Client: The target is a bacterial GCN5-related N-acetyltransferase.

Target sequence: MNIIDLSAEPEHIPTLAAWHHQEWAYLNPGGTLADRMNRMQGYLSKGLVPSTFVFKQDGQLAGSAALLASDMDTRPRLTPWLASVFVAPPFRRQGIGGELVRHVMSRAKLGGIETLYLFTPDQQAFYEKLGWQMLSREAYRGAVVTVMQARLQAR

Starting minibinder: HNEEDSEEARELRRELRIVREMMRVVERMMKAVRREMERSGNEDPDLSALYKALMFIMAALMMIKIRLERRLRRAEAQ

The predicted pose of the binder on its target:
């Protein structure tokens, strides 16, 4: 009830794009807010990959998570990805991030996806509590990130 | 040692109120344009261009709001 597909309410794209740009611009040098908004519009489809989900609480947009075909351009063989996991500061530490991540994992599992990937500069422990495992730590776009995976089916 | 608002915090709250009102107006405009786009079967390039422009303005306002909110938190934390 609190999580909806962004395609149902695309008017949230500017807010999400601003949040994501502010949070991750350093990982996308030369990327603009307009570029991010255009990518998000292109992600609106009837299919599972790509898709973006938003969490709303009391009519307020609280967070997002996305399921994308690609994310790290240095890892083209890894697909698909959990990406753009964000919770707005007033809504943090209320379990919303975990709900969004579990929602994407559930949708991916039902869609027959066997393994999801993500990378994170600083949230390894959060994802480990949700069942993700570290694959590597590596330099990416001037930061050290942890690449992680989650096996959805072979359990 | 009271924790009354500083003059900076009061000014930032006023600026945030203005930005939030601008965002409400732009959101209303976006909804109206989207409805008109749907009536035209999403084939009017002028309406599509207007909707994209409004999305860009909203994103800029949100970035301003985020920066003001950060400044306000710092001012209130003293």
């Amino acid at each position: 009830m609190n999580i909806i597909d962004l395609s149902a309410e695309p008017e949230h794209i500017p807010t999400l794009a601003a949040w994501h740009h502010q949070e991750w611009a350093y990982l996308n040098p030369g990327g603009t807010l307009a570029d991010r908004m255009n990518r998000m519009q292109g992600y609106l489809s009837k299919g599972l990959v790509p898709s973006t989900f938003v969490f709303k609480q009391d009519g307020q947009l609280a967070g997002s998570a996305a399921l994308l075909a690609s994310d790290m351009d240095t890892r083209p063989r890894l697909t698909p990805w959990l990406a753009s996991v964000f919770v707005a500061p007033p809504f943090r530490r209320q379990g919303i991030g975990g709900e969004l991540v579990r929602h994407v994992m559930s949708r991916a599992k039902l869609g027959g996806i066997e393994t999801l990937y993500l990378f994170t500069p600083d949230q390894q422990a959060f994802y480990e509590k949700l069942g993700w495992q570290m694959l590597s730590r590596e330099a990416y776009r001037g930061a050290v990130v942890t690449v992680m995976q989650a096996r959805l089916q072979a359990r | 040692h009271n924790e009354e608002d500083s003059e900076e915090a009061r000014e930032l709250r006023r600026e945030l109120r203005i930005v939030r009102e601008m965002m409400r107006v732009v959101e209303r405009m976006m909804k109206a344009v989207r409805r008109e786009m749907e009536r035209s079967g999403n084939e009017d390039p002028d309406l599509s261009a207007l909707y994209k422009a409004l999305m860009f303005i909203m994103a800029a306002l949100m970035m301003i709001k985020i920066r003001l909110e950060r400044r306000l938190r710092r001012a209130e934390a003293q």

Consultant: All structures and binding effects discussed here are computed rather than measured.

Client: The first trial is K52R+A59V, in the binder's second helix. K52 grazes target Q41, while A59 rests against target P14, L33 and M37. What happens?

Consultant: Predicted affinity is lower, and the variant has no reliable pose. Branched valine may crowd a spot that suits alanine, though this pair alone cannot assign blame.

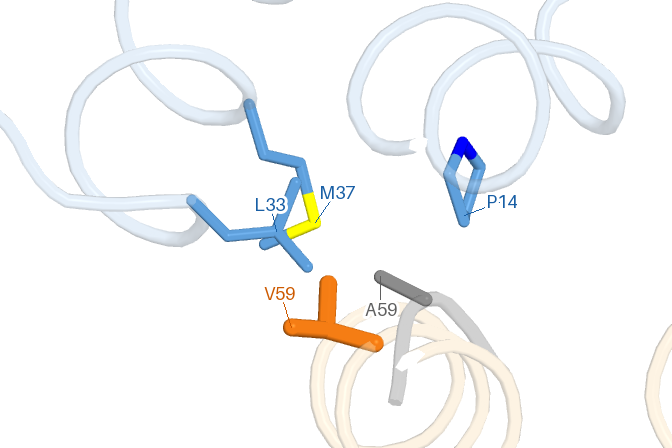
A59V beside target P14, L33 and M37, with the old side chain gray, the new one orange and target residues blue. Each close-up shows one of several predicted models, with close polar atoms joined by dashes; only those that persist from model to model count as bonds in the text.

Client: From the start again, what about M63F+K65Q? M63 touches target A18, H21 and L33, and K65 has no steady partner.

Consultant: The modelled interface deteriorates, so neither replacement is kept. The binder's placement is too uncertain for contacts to explain why.

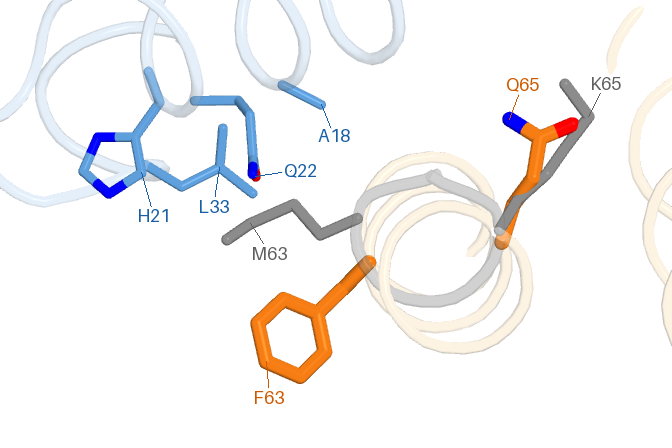
M63F+K65Q with target A18, H21, Q22 and L33.

Client: And K52R alone, where the lysine brushes target Q41?

Consultant: It is predicted to be harmless, but brings no gain and is dropped. Arginine forms a hydrogen bond to target N38, apparently worth little. This points to A59V as the likelier problem in the first trial.

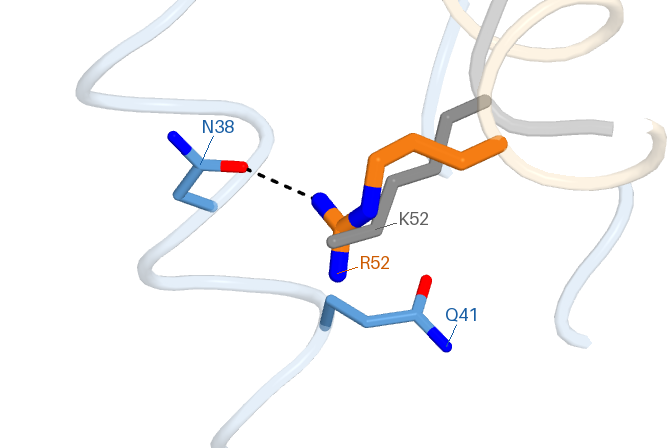
K52R with target N38 and Q41.

Client: Next is F56H+R70K, also in the second helix. F56 lies against target A34 and M37, and R70 skims target Q22.

Consultant: Predicted affinity is about the same, so the parent sequence stays. H56 keeps target M37 but loses A34, K70 still skims target Q22, and binder M55 loses target Q41. Those lost contacts seem dispensable.

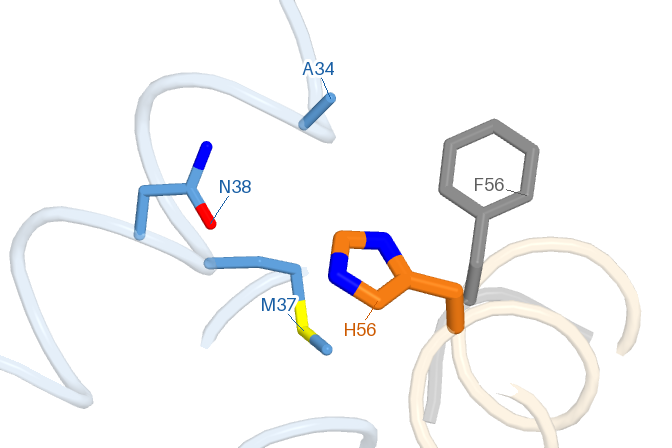
F56H with target A34, M37 and N38.

Client: What does M63I do, replacing the methionine against target A18, H21 and L33?

Consultant: The modelled interface holds level, and the replacement is not adopted. Isoleucine keeps those partners and adds target Q22, suggesting that another hydrophobic side chain of similar size can do the same job.

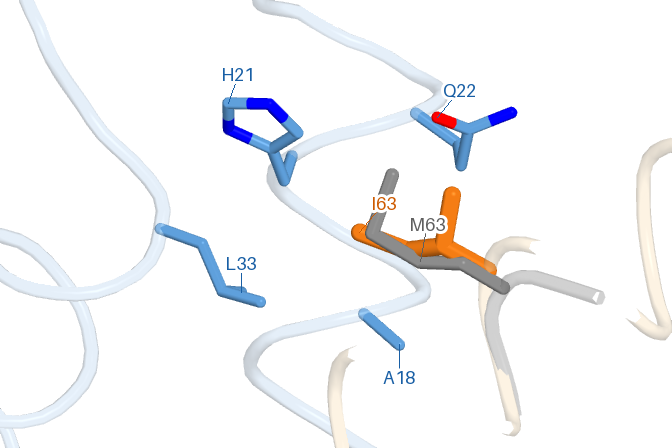
M63I with target A18, H21, Q22 and L33.

Client: How about F56L+A59E? F56 covers target A34 and M37, and A59 meets target P14, L33 and M37.

Consultant: This pair is predicted to be harmful and is discarded. No dependable pose emerges. Burying a charged glutamate among nonpolar side chains is a plausible cost, although the leucine could contribute.

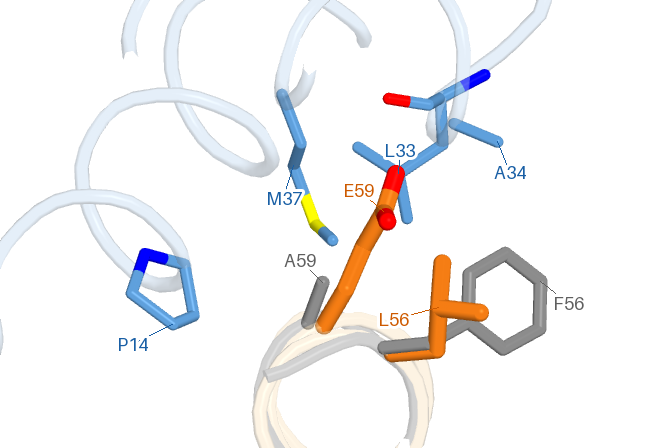
F56L+A59E laid onto the earlier design's pose, with target P14, L33, A34 and M37.

Client: Then comes Y51K+M55G in the same helix. Y51 lightly touches target E11, while M55 sits on target I13, P14 and Q41.

Consultant: Predicted affinity is lower, leaving the starting design as the parent sequence. The variant cannot be placed with confidence. Glycine removes the packing side chain and tends to loosen helices, which may outweigh any attraction between the new lysine and target E11.

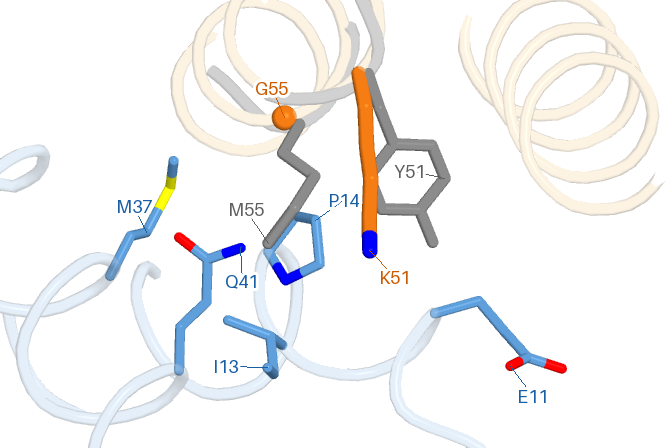
Y51K+M55G laid onto the earlier design's pose, with target E11, I13, P14, M37 and Q41.

Client: What about M62T? That second-helix methionine leans on target T15 and A18.

Consultant: Predicted affinity is far higher, and this becomes the parent sequence. Threonine keeps both contacts and adds a hydrogen bond to target T15. The binder's first helix also engages, with M30 against target P14 and K31 against target E11, although binder E27 comes close to the like-charged target E9. Binder M63 loses target H21. The shorter side chain probably lets both helices settle onto the target, so the benefit may extend beyond the hydrogen bond.

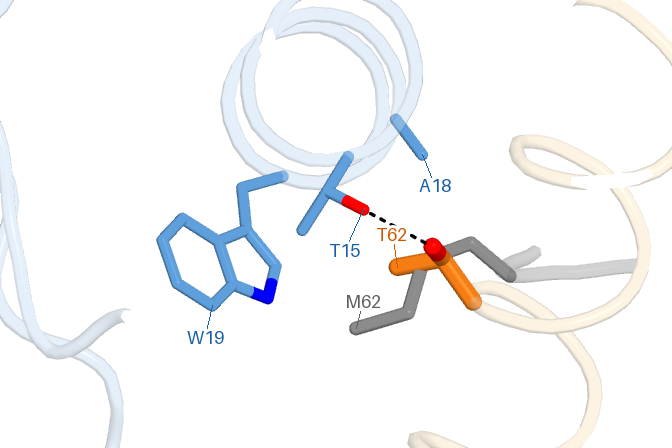
M62T with target T15, A18 and W19.

Client: On that background, what does R34S+M55I do? First-helix R34 touches target P10 and forms a salt bridge with target E11. M55 now contacts target I13, P14, M37 and Q41.

Consultant: The modelled interface deteriorates sharply, and both replacements are dropped. There is no trustworthy pose. Serine cannot supply the salt bridge, and branched isoleucine may fit less well than flexible methionine, but their effects cannot be separated.

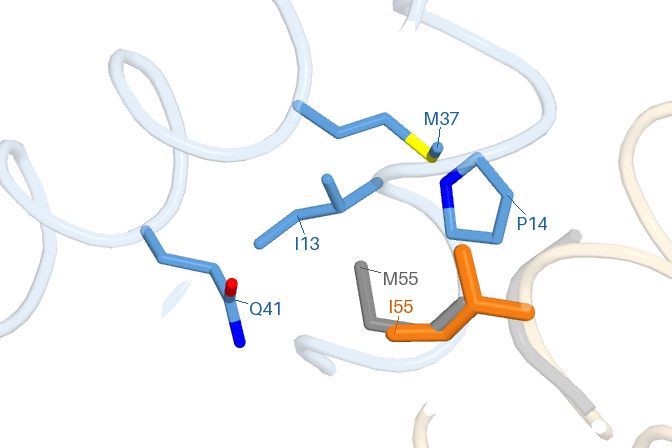
M55I laid onto the earlier design's pose, with target I13, P14, M37 and Q41.

Client: And K31N+E69K? K31 rests on target E11, while E69, in the second helix, just reaches target P90.

Consultant: Together they are predicted to be very harmful, so the parent sequence stands. The binding arrangement becomes uncertain. Losing a long, positive side chain beside an acidic target residue is one possible cause, though E69K may share the blame.

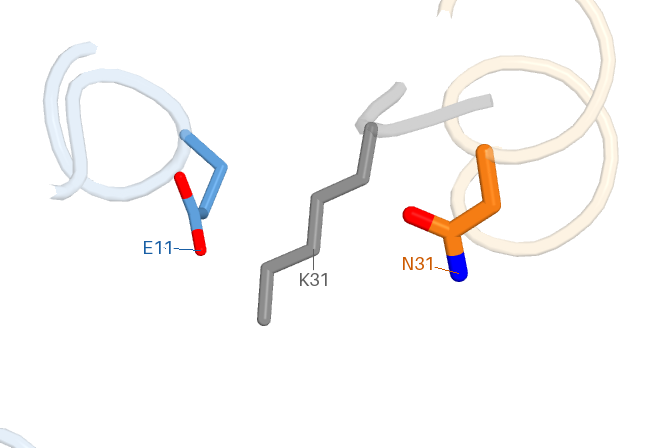
K31N with target E11.

Client: Next is M63F+E69H. In the parent sequence, M63 touches target A18 and Q22, and E69 grazes target P90.

Consultant: The modelled interface improves, and both replacements are carried forward. F63 lies against target A18 and L33, while H69 settles on target P90. Either ring could offer better packing against these nonpolar residues. M63F was also in a pair that lowered predicted affinity, so its effect may depend on T62, or the accompanying replacements may account for the difference.

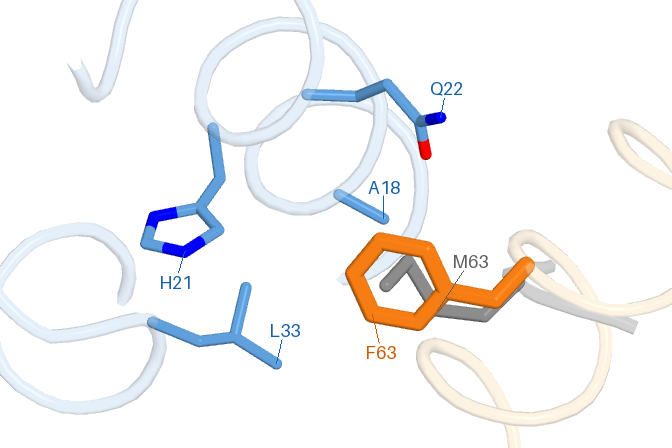
M63F with target A18, H21, Q22 and L33.

Client: In the first helix, what about M23K+E27F? M23 brushes target T15, and E27 touches target E11 while sitting near target E9.

Consultant: This pair is predicted to be helpful and joins the parent sequence. K23 makes a hydrogen bond to target T15, F27 lies across target E11 and H12, and binder K31 gains a salt bridge with target E9. Removing a negative charge and adding a positive one probably suits this acidic stretch, with the ring adding packing. Neither replacement can take the credit alone.

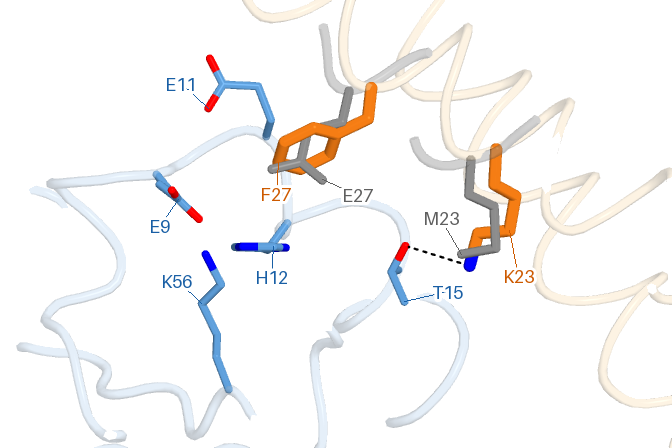
M23K+E27F with the target's E9, E11, H12, T15 and K56.

Client: What happens with A59P? The alanine now only lightly touches target P14, A18 and L33.

Consultant: Predicted affinity is far lower, so alanine stays. Proline presses against target P14, L33 and M37, but binder T62 loses its packing with target T15. Proline lacks the backbone hydrogen that a helix uses for hydrogen bonding, so it probably distorts the second helix at a cost that closer local contact cannot repay.

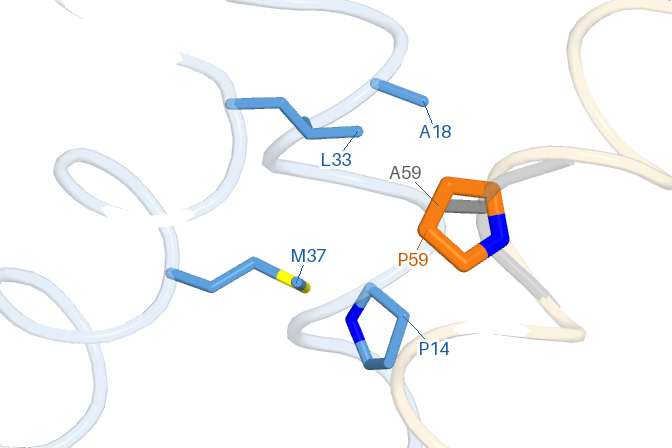
A59P with target P14, A18, L33 and M37.

Client: And E4A, in a loop near the binder's N terminus, with no lasting target contact?

Consultant: Predicted affinity is essentially unchanged, and the replacement is left out. Alanine finds no partner either, as expected so far from the interface.

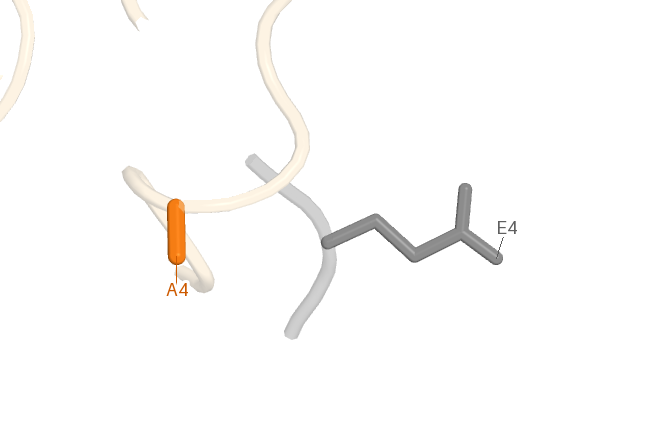
E4A, with the old binder laid onto the new pose and no target residue close enough to draw.

Client: What about E36A? That glutamate is in the first helix and has no steady contact with the target.

Consultant: It is predicted to be harmless, without earning a place in the parent sequence. Alanine also stays clear of the target, suggesting that removing a negative charge offers little away from the contact surface.

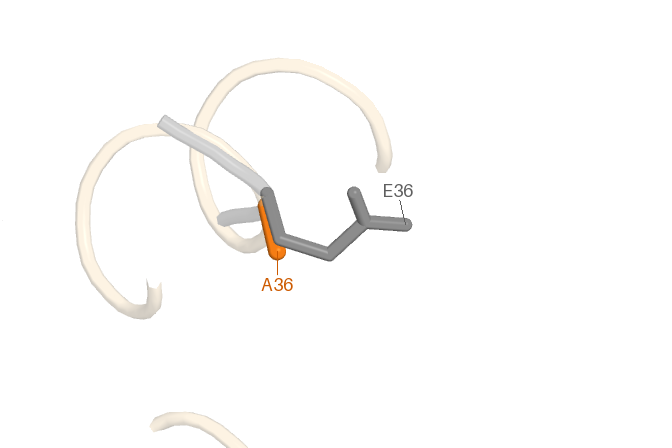
E36A, with no target residue near enough to show.

Client: How does F56Y+R67D fare? F56 sits on target A34 and M37, while R67, further along the second helix, has no regular partner.

Consultant: The modelled interface neither improves nor deteriorates appreciably, so the pair is set aside. Y56 holds target M37 but loses A34, and D67 makes no steady contact. As with histidine earlier, another ring seems adequate at binder position 56.

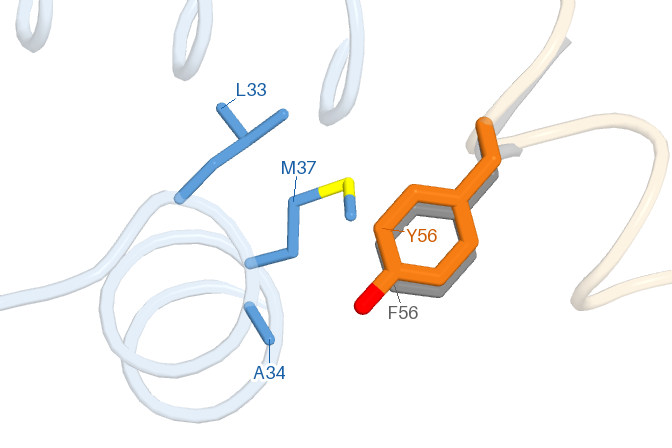
F56Y with target L33, A34 and M37.

Client: And R34I+F63L? R34 rests against target P10 and E11, forming a salt bridge with the latter. F63 contacts target A18 and L33.

Consultant: Predicted affinity is lower, and the parent sequence is retained. L63 keeps both partners, but I34 only touches target E11, without the salt bridge. Binder K23 loses its hydrogen bond to target T15, and binder K31 its salt bridge with target E9. Binder A59 gains packing against target P14, L33 and M37, apparently too little to compensate. The lost polar contacts suggest R34I as the main cause, though it is not tested alone.

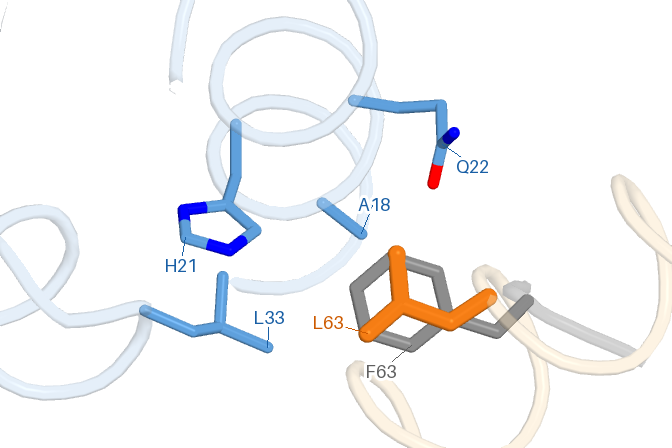
F63L with target A18, H21, Q22 and L33.

Client: Which design comes out best overall?

Consultant: The one carrying M23K+E27F+M62T+M63F+E69H. Its predicted affinity is far higher than the starting design's, and its interface is modelled with confidence.

Final sequence: HNEEDSEEARELRRELRIVREMKRVVFRMMKAVRREMERSGNEDPDLSALYKALMFIMAALTFIKIRLHRRLRRAEAQ

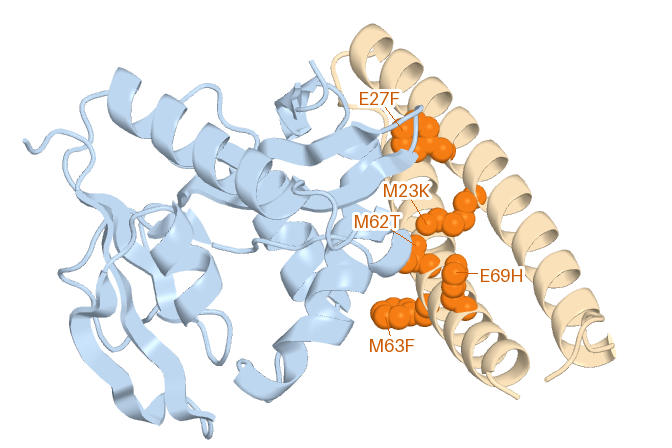
The final complex, with the target pale blue, the binder pale orange and side chains that differ from the start as orange spheres.

Client: What does this target want from a binder?

Consultant: The predictions favor two helices with different jobs. On the first, long positive side chains at K31 and R34 pair with target E9 and E11, and K23 offers a hydrogen bond to target T15. An uncharged ring at binder position 27 covers target E11 and H12, while binder M30 meets target E11 and P14. The evidence on this helix's contacts comes largely from paired replacements, so individual contributions remain uncertain.

On the second helix, they favor mostly hydrophobic packing: M55 against target I13, P14 and M37, M58 against target P14, a ring at position 56 against target M37, and a hydrophobic side chain such as F63 against target A18 and L33. Among these, small residues seem to fit best at binder positions 59 and 62. Alanine suits the former, and threonine at the latter, facing target T15 and A18, gives the clearest predicted gain from a single replacement.

The predictions argue against proline at binder position 59 and, less directly, against valine or glutamate there. They also suggest avoiding glycine or isoleucine at 55, a negative charge at 27, and the loss of positive charge at 31 or 34.